Designing a nanobody against a DUF2087 protein

The target is a DUF2087 domain-containing protein from Rhodoplanes roseus. Its site combines alanine-rich helices, a loop with exposed backbone and several charged side chains.

Target sequence: MKVERLARYFDAGGRLVRWPGKHSDRLSCLWVLWSRLPARAVMSEPAVNEALKAAHLFGDHVLLRRELVDLGLLARTPDGREYRRVEQPPPAEARALIRHLAVRAG

Starting nanobody sequence: QVQLQESGGGLVQAGGSLRLSCAASGSISSSFAMGWYRQAPGKQRELVAVIYDGKIIYADSVKGRFTISRDNAKNTVYLQMDSLRPEDTAVYYCNAFNPLRPGGSYWGQGTQVTVSS

Folding the sequences together gives this model.
């Protein structure tokens, strides 16, 4: 099942183990990271950086932060001082993956 | 499920001090980032301080005046607020957040801090 295949991008601890090659897989994984950020809250760039560093294993939190912003999941001010999670419902596939990972984590 | 309860808010004159506490219960662990956000009328809730894995991040506006600390034995996080200013007036919210778990962000009900001139 596609959700089970996508879940393999995350280790048992919930960390993204590699950057997917396929764009649709990347999007689903980014929605997982989005789901973990505090809702309706303004964060600093260092706070976002620490959350993303904790959440993946390939040492490139800048890539992840840029992708989240470029795809409209994370909004930032032009000076980069304020970030916020864009509040919108995830697509069905991403929502299923988020739910699957939450159940797997126990 | 995590439940957070703030206490310690109130009315204080400018230059004064307050200490906020946030007791966490439920399925909380030391792996959670815990911290404080605040919301002034007409504004978005903004980060004040967060502590995660021994690292502390403060908003620029509170550095040198506020100190966050954590007591893992009591599952409690504290915010010592010194040299308070009227601009610090807000509802202060405790937050617990797990960067490794989907949907793991939790909020308290908030405690009002009012700083009079």
């Amino acid at each position: 099942m596609k959700v089970e295949r996508l879940a393999r991008y995350f280790d048992a601890g919930g960390r993204l183990v590699r950057w997917p090659g396929k764009h649709s897989d990347r999007l689903s994984c980014l929605w997982v990271l989005w789901s973990r950020l505090p809702a309706r809250a303004v964060m600093s760039e260092p706070a976002v950086n620490e959350a993303l560093k904790a959440a993946h294993l390939f040492g490139d939190h800048v890539l992840l932060r840029r992708e989240l912003v470029d795809l409209g999941l994370l909004a930032r001010t032009p000076d980069g001082r304020e970030y916020r999670r864009v509040e919108q419902p995830p697509p069905a596939e991403a929502r299923a993956l988020i739910r699957h990972l939450a159940v797997r984590a126990g | 499920q995590v439940q957070l309860q703030e206490s310690g808010g109130g009315l204080v004159q400018a230059g004064g001090s307050l200490r906020l506490s946030c007791a966490a219960s439920g399925s909380i662990s030391s792996s959670f980032a815990m911290g404080w956000y605040r919301q002034a009328p007409g504004k978005q809730r903004e980060l004040v301080a967060v502590i995660y894995d021994g690292k502390i991040i403060y908003a620029d506006s509170v550095k040198g005046r506020f100190t966050i600390s954590r007591d893992n034995a009591k599952n409690t996080v504290y915010l010592q607020m010194d040299s308070l200013r009227p601009e610090d007036t807000a509802v202060y919210y405790c937050n617990a957040f797990n960067p490794l778990r989907p949907g793991g962000s939790y909020w308290g009900q908030g405690t009002q801090v009012t700083v009079s001139s």

All structures and outcomes here are computed rather than measured, and real binding may differ. Residues are numbered sequentially along each chain, without an antibody scheme. Each design is made from the reference, the best design so far, and its changes carry forward only if it becomes the new reference.

1. In the binder's CDR3 loop, P99 rests on target A51 and A54, L100 lies against target R15, and both backbones hydrogen-bond to target R36. Is P99->M with L100->V neutral for binding? No, it is predicted to be very detrimental. The binder has no reliable placement, so neither change can be singled out.

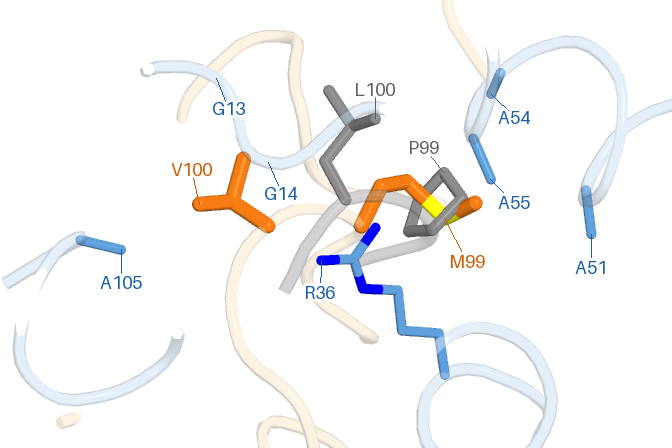
P99->M and L100->V near target R36, A51 and A54, with old side chains gray, new ones orange and target residues blue. The close-ups each come from a single predicted structure, whose polar contacts are dashed; the description keeps to bonds found in a majority of the models.

2. Binder S105, in CDR3, grazes target P38 and A39. Would S105->Q strengthen the grip? No, predicted binding stays roughly where it was, and serine is kept. Glutamine leans on target P38 and hydrogen-bonds to the A39 backbone, but ordering a flexible side chain may cost as much as these contacts return.

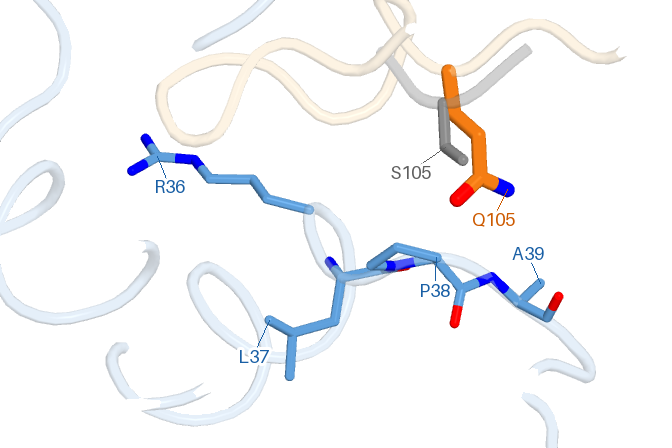
S105->Q near target P38 and A39.

3. Binder P99 sits against target A51 and A54. After P99->Y, does the binder attach better? No, it is expected to attach far less well. No dependable pose emerges, perhaps because a large aromatic ring cannot fit so close to the helix.

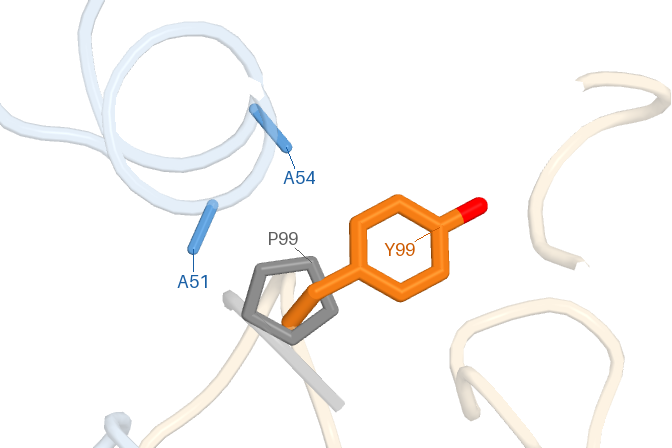
P99->Y near target A51 and A54.

4. In CDR2, binder I57 nestles against target P46, A47 and E50. Is I57->Y a neutral change? No, it is computed to be highly detrimental. The binder's position becomes uncertain, which suggests that this patch suits a compact branched side chain better than a long, flat ring.

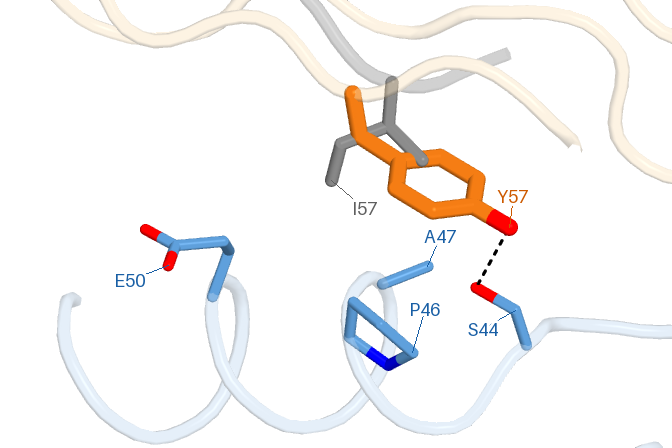
I57->Y near target P46, A47 and E50.

5. Binder P99 contacts target R36, A51 and A54, while its CDR3 neighbor R101 skims target R36 and G106. Would P99->Y with R101->D tighten the grip? No, the predicted grip is much weaker, with no trustworthy pose. Tyrosine does this by itself, so the aspartate's effect cannot be read.

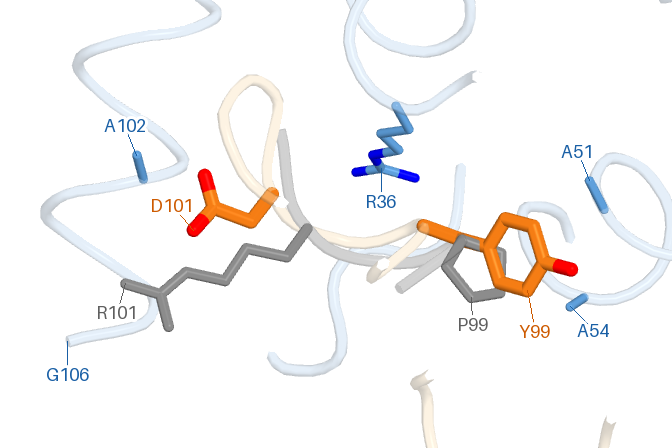
P99->Y and R101->D laid onto the reference pose, near target R36, A51, A54 and G106.

6. At the base of CDR3, binder N95 brushes target P38, while L100 contacts target R15 and R36. After N95->G and L100->I, is attachment better? No, it is modelled as far poorer. Glycine makes no lasting contact, isoleucine keeps the backbone bond to target R36 and lies on A54, and binder S105 gains a bond to the target A39 backbone. These contacts hardly explain the loss, though glycine may loosen the loop's base.

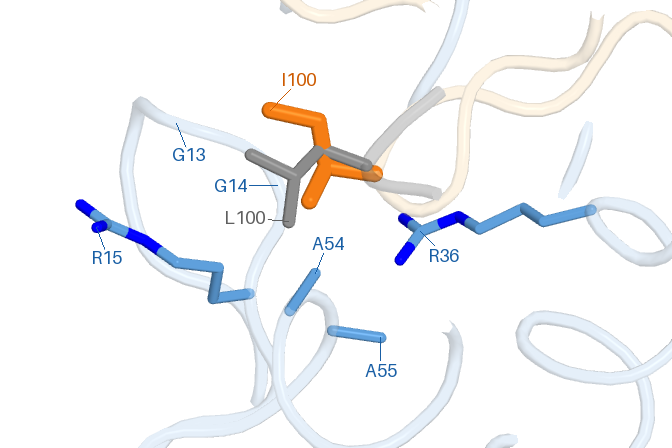
L100->I near target R15, R36 and A54.

7. Binder F97, in CDR3, lies against target P38 and A51. Is F97->H neutral for binding? No, it is predicted to be beneficial, and this design becomes the reference. Histidine stays on target P38 and hydrogen-bonds to the R36 backbone. Binder L100 trades target R15 for A55, and binder P99 leaves target A51. A smaller, polar ring probably suits a spot beside exposed backbone.

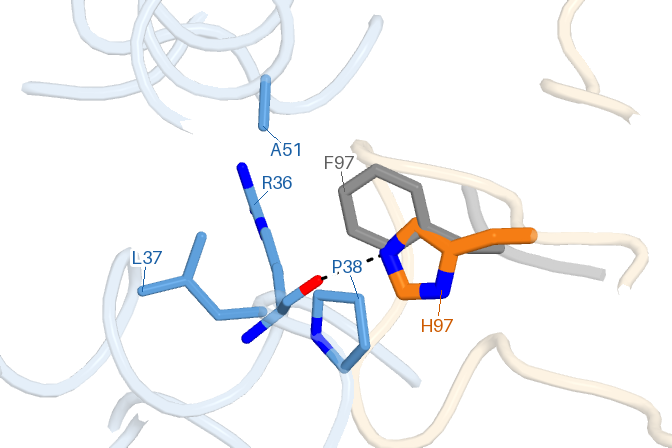
F97->H near target R36, P38 and A51.

8. Binder R101 now hydrogen-bonds to the backbone of target A102. Would R101->G strengthen the hold? No, it is expected to weaken it greatly, and the binder finds no reliable position. Glycine removes the side chain and adds flexibility, either of which could unsettle CDR3.

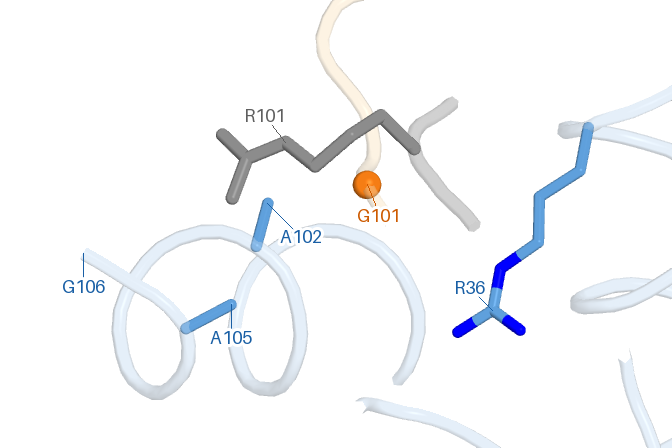
R101->G laid onto the reference pose, near target A102, A105 and G106.

9. Binder H97 contacts target R36 and P38, and binder N98 just reaches target R36. After H97->F and N98->S, does the binder attach better? No, it is predicted to attach less well. Serine's contact is equally faint, while phenylalanine regains target A51 but loses the bond to R36. Binder P99 and L100 resume their starting contacts, so undoing the histidine probably explains at least part of the decline.

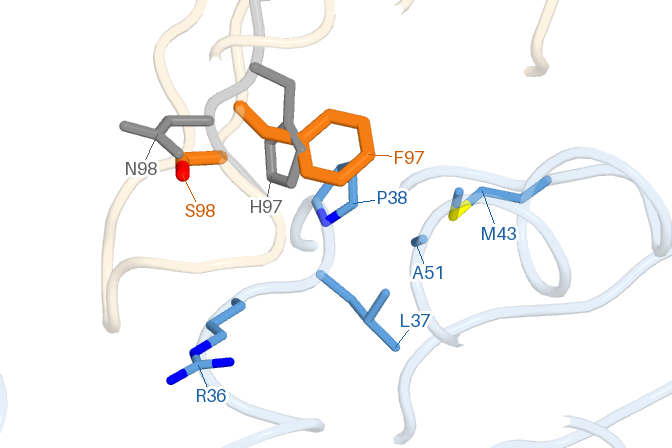
H97->F and N98->S near target R36, P38 and A51.

10. Binder G103, in CDR3, pairs backbone to backbone with target S35. Is G103->E neutral? No, its computed effect is severely detrimental. The hydrogen bond survives, although binder P102 slips off target S35. That seems too little to explain the drop; the turn may need a backbone shape that glycine adopts easily.

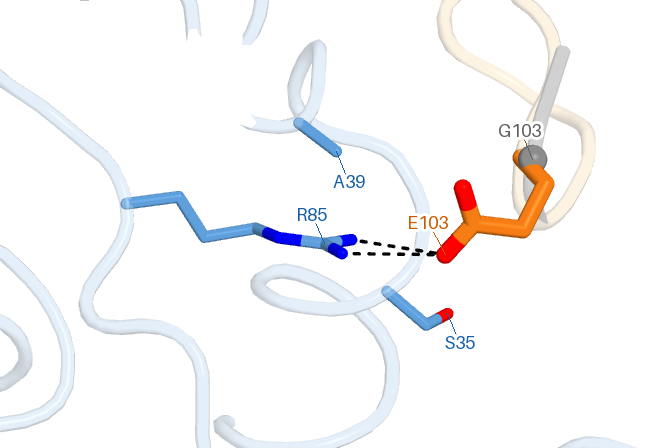
G103->E near target S35, A39 and R85.

11. In the reference, binder P99 rests on target A54. Would P99->V strengthen the grip? Yes, it strengthens predicted binding, and this design becomes the reference. Valine keeps that contact, binder R101 settles against target A102, and binder L100 leaves target A55. Compact valine may fit where tyrosine cannot, while freeing the backbone from proline's constraint.

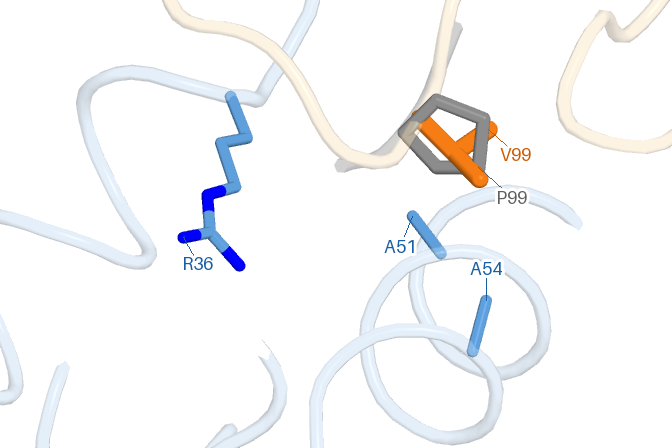
P99->V near target A51 and A54.

12. Binder A33, in CDR1, has no stable contact, and Y52, in CDR2, touches target A54. After A33->M and Y52->F, does the binder attach better? Yes, it is expected to, and both changes enter the reference. Methionine reaches target A47, and phenylalanine covers target E50 and A54. Binder V99 shifts to target A51, and binder L100 regains target A55. Fuller nonpolar coverage of the helix may outweigh binder D53 nearing the like-charged target E50, but neither change can be credited alone.

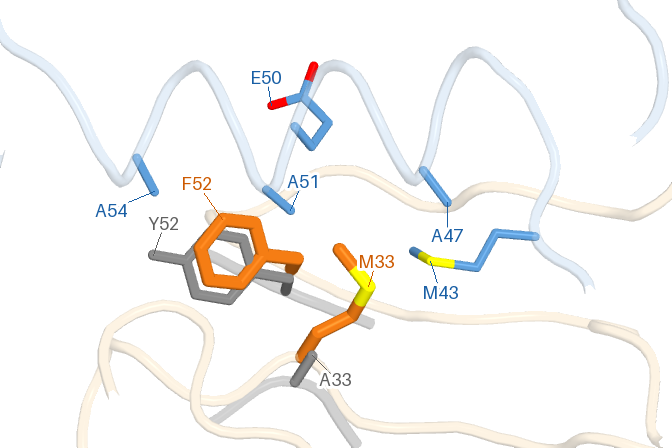
A33->M and Y52->F near target A47, E50 and A54.

13. Binder F52 covers target E50 and A54, and binder R101 bonds to the backbones of target A102 and G106. Is F52->V with R101->L neutral? No, it is predicted to be detrimental. Valine retains only target E50, leucine makes only glancing contacts, and binder M33 loses target A47. Reduced packing and lost hydrogen bonds could both contribute.

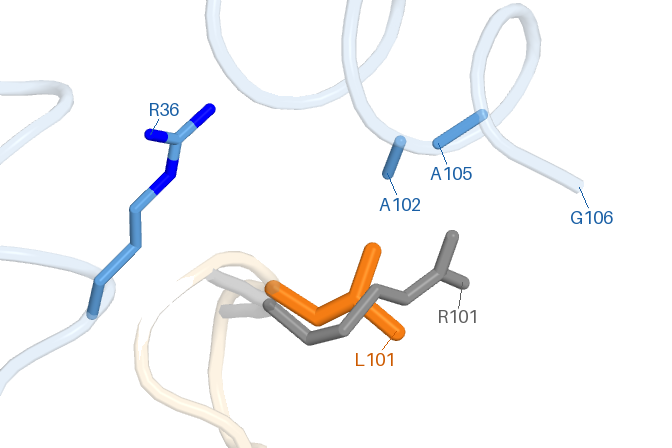
R101->L near target R36, A102 and G106.

14. Binder H97 and G103 hydrogen-bond to the backbones of target R36 and S35, respectively. Would H97->F with G103->H improve the grip? No, the modelled grip weakens. Phenylalanine presses on target R36, L37, P38 and A51, and the bond to S35 persists. However, the ring's hydrogen bond disappears, as does that from binder R101 to target A102, and the extra packing apparently fails to compensate.

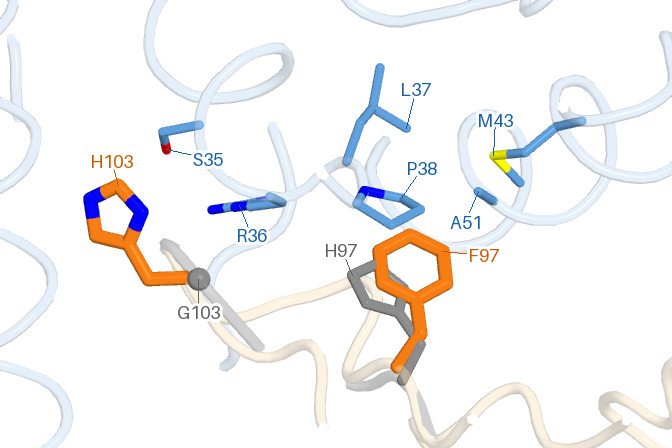
H97->F and G103->H near target S35, R36, P38 and A51.

15. Binder F52 lies across target E50 and A54. After F52->W, does the binder attach better? No, it is predicted to attach less well. Tryptophan touches the same residues, but binder M33 loses target A47, so the larger ring may disturb neighboring packing.

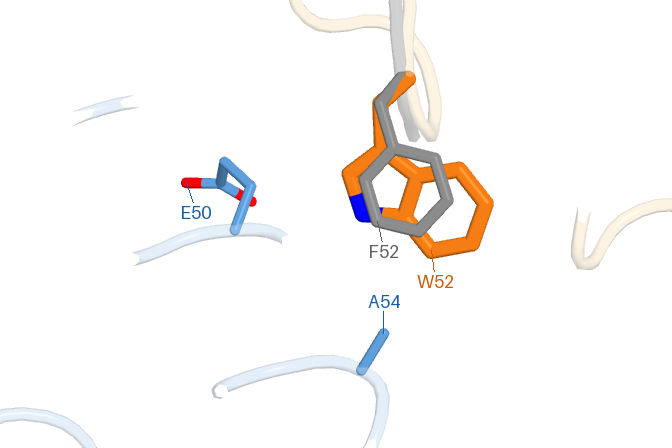
F52->W near target E50 and A54.

16. Binder I57 still sits on target P46, A47 and E50. Is I57->Y neutral in this reference? No, it is again computed to be very detrimental. Tyrosine only grazes target S44 and P46. Binder framework residues R45 and L47 lose their backbone bonds to target V42, although binder Y37 gains a bond there. The ring probably levers the binder out of position.

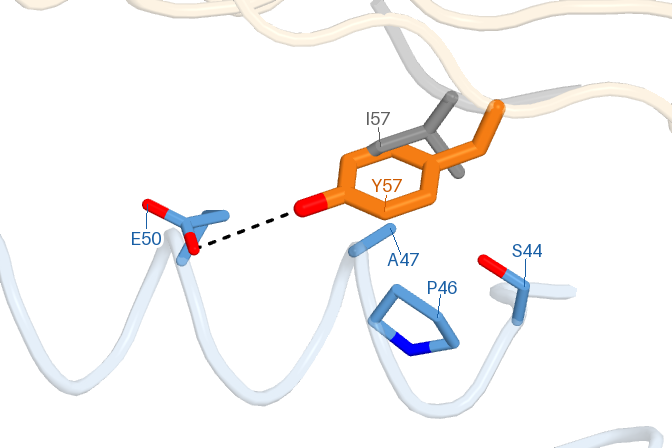
I57->Y near target S44, P46, A47 and E50.

17. Binder P102, in CDR3, touches target S35, I98 and A102. Would P102->A strengthen the hold? No, expected binding is about the same, and proline stays. Alanine keeps only target S35, and binder R101 loses its bond to target A102, suggesting that the lost contacts matter little.

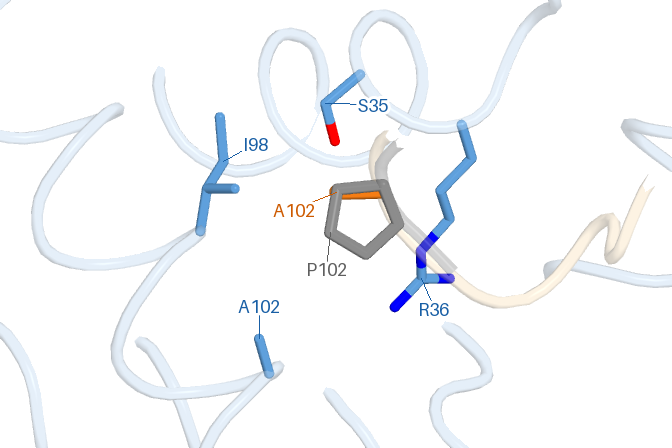
P102->A near target S35, I98 and A102.

18. Binder L100 rests on target A55 and bonds through its backbone to target R36, while binder S105 brushes target P38. After L100->D and S105->G, is attachment better? No, it is predicted to be far worse. Aspartate only skims target G13, G14, R15 and R36, and glycine has no lasting contact. Binder M33 shifts to target E50 and A51, and binder F52 leaves target E50. Losing leucine's nonpolar contact is a plausible cause, though the changes are not separated.

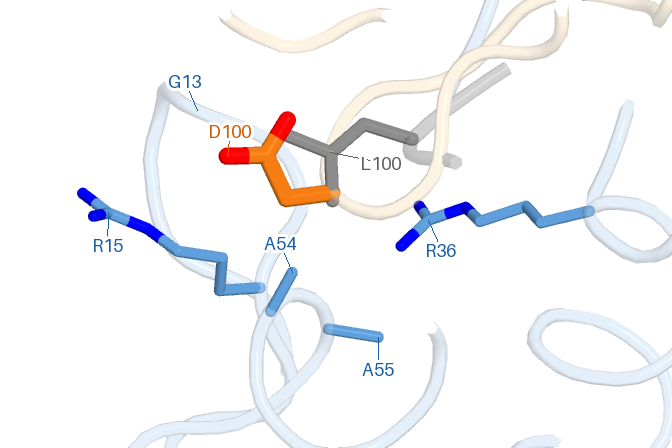
L100->D near target R15, R36 and A55.

The best design overall is design 12, which carries A33->M, Y52->F, F97->H and P99->V and is predicted to bind far better than the start.

Final sequence: QVQLQESGGGLVQAGGSLRLSCAASGSISSSFMMGWYRQAPGKQRELVAVIFDGKIIYADSVKGRFTISRDNAKNTVYLQMDSLRPEDTAVYYCNAHNVLRPGGSYWGQGTQVTVSS

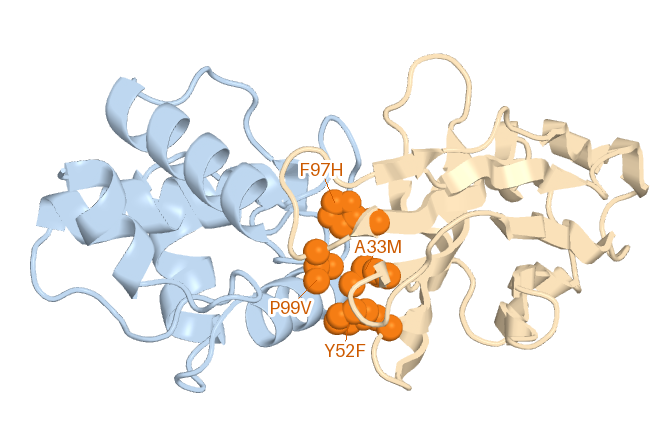
The final complex, with the target pale blue, the binder pale orange and side chains that differ from the start as orange spheres.

The predictions favor a binder that covers the target helix from P46 to A55 with well-fitted nonpolar side chains: isoleucine at 57, valine at 99, leucine at 100, and methionine at 33 together with phenylalanine at 52. They also favor hydrogen bonds to the target's backbone, from histidine at 97, arginine at 101 and glycine at 103. The best design keeps the backbone pairing of binder R45 and L47 with target V42, and salt bridges from binder K55 and D60 to target E50 and R81, though no change tests these directly.

The predictions argue against tyrosine at binder 57 or 99, tryptophan at 52, glycine at 101 and glutamate at 103. Replacing L100 also looks risky, although it is only ever changed alongside another residue. Alanine at 102 and glutamine at 105 are tolerated, without predicted gain.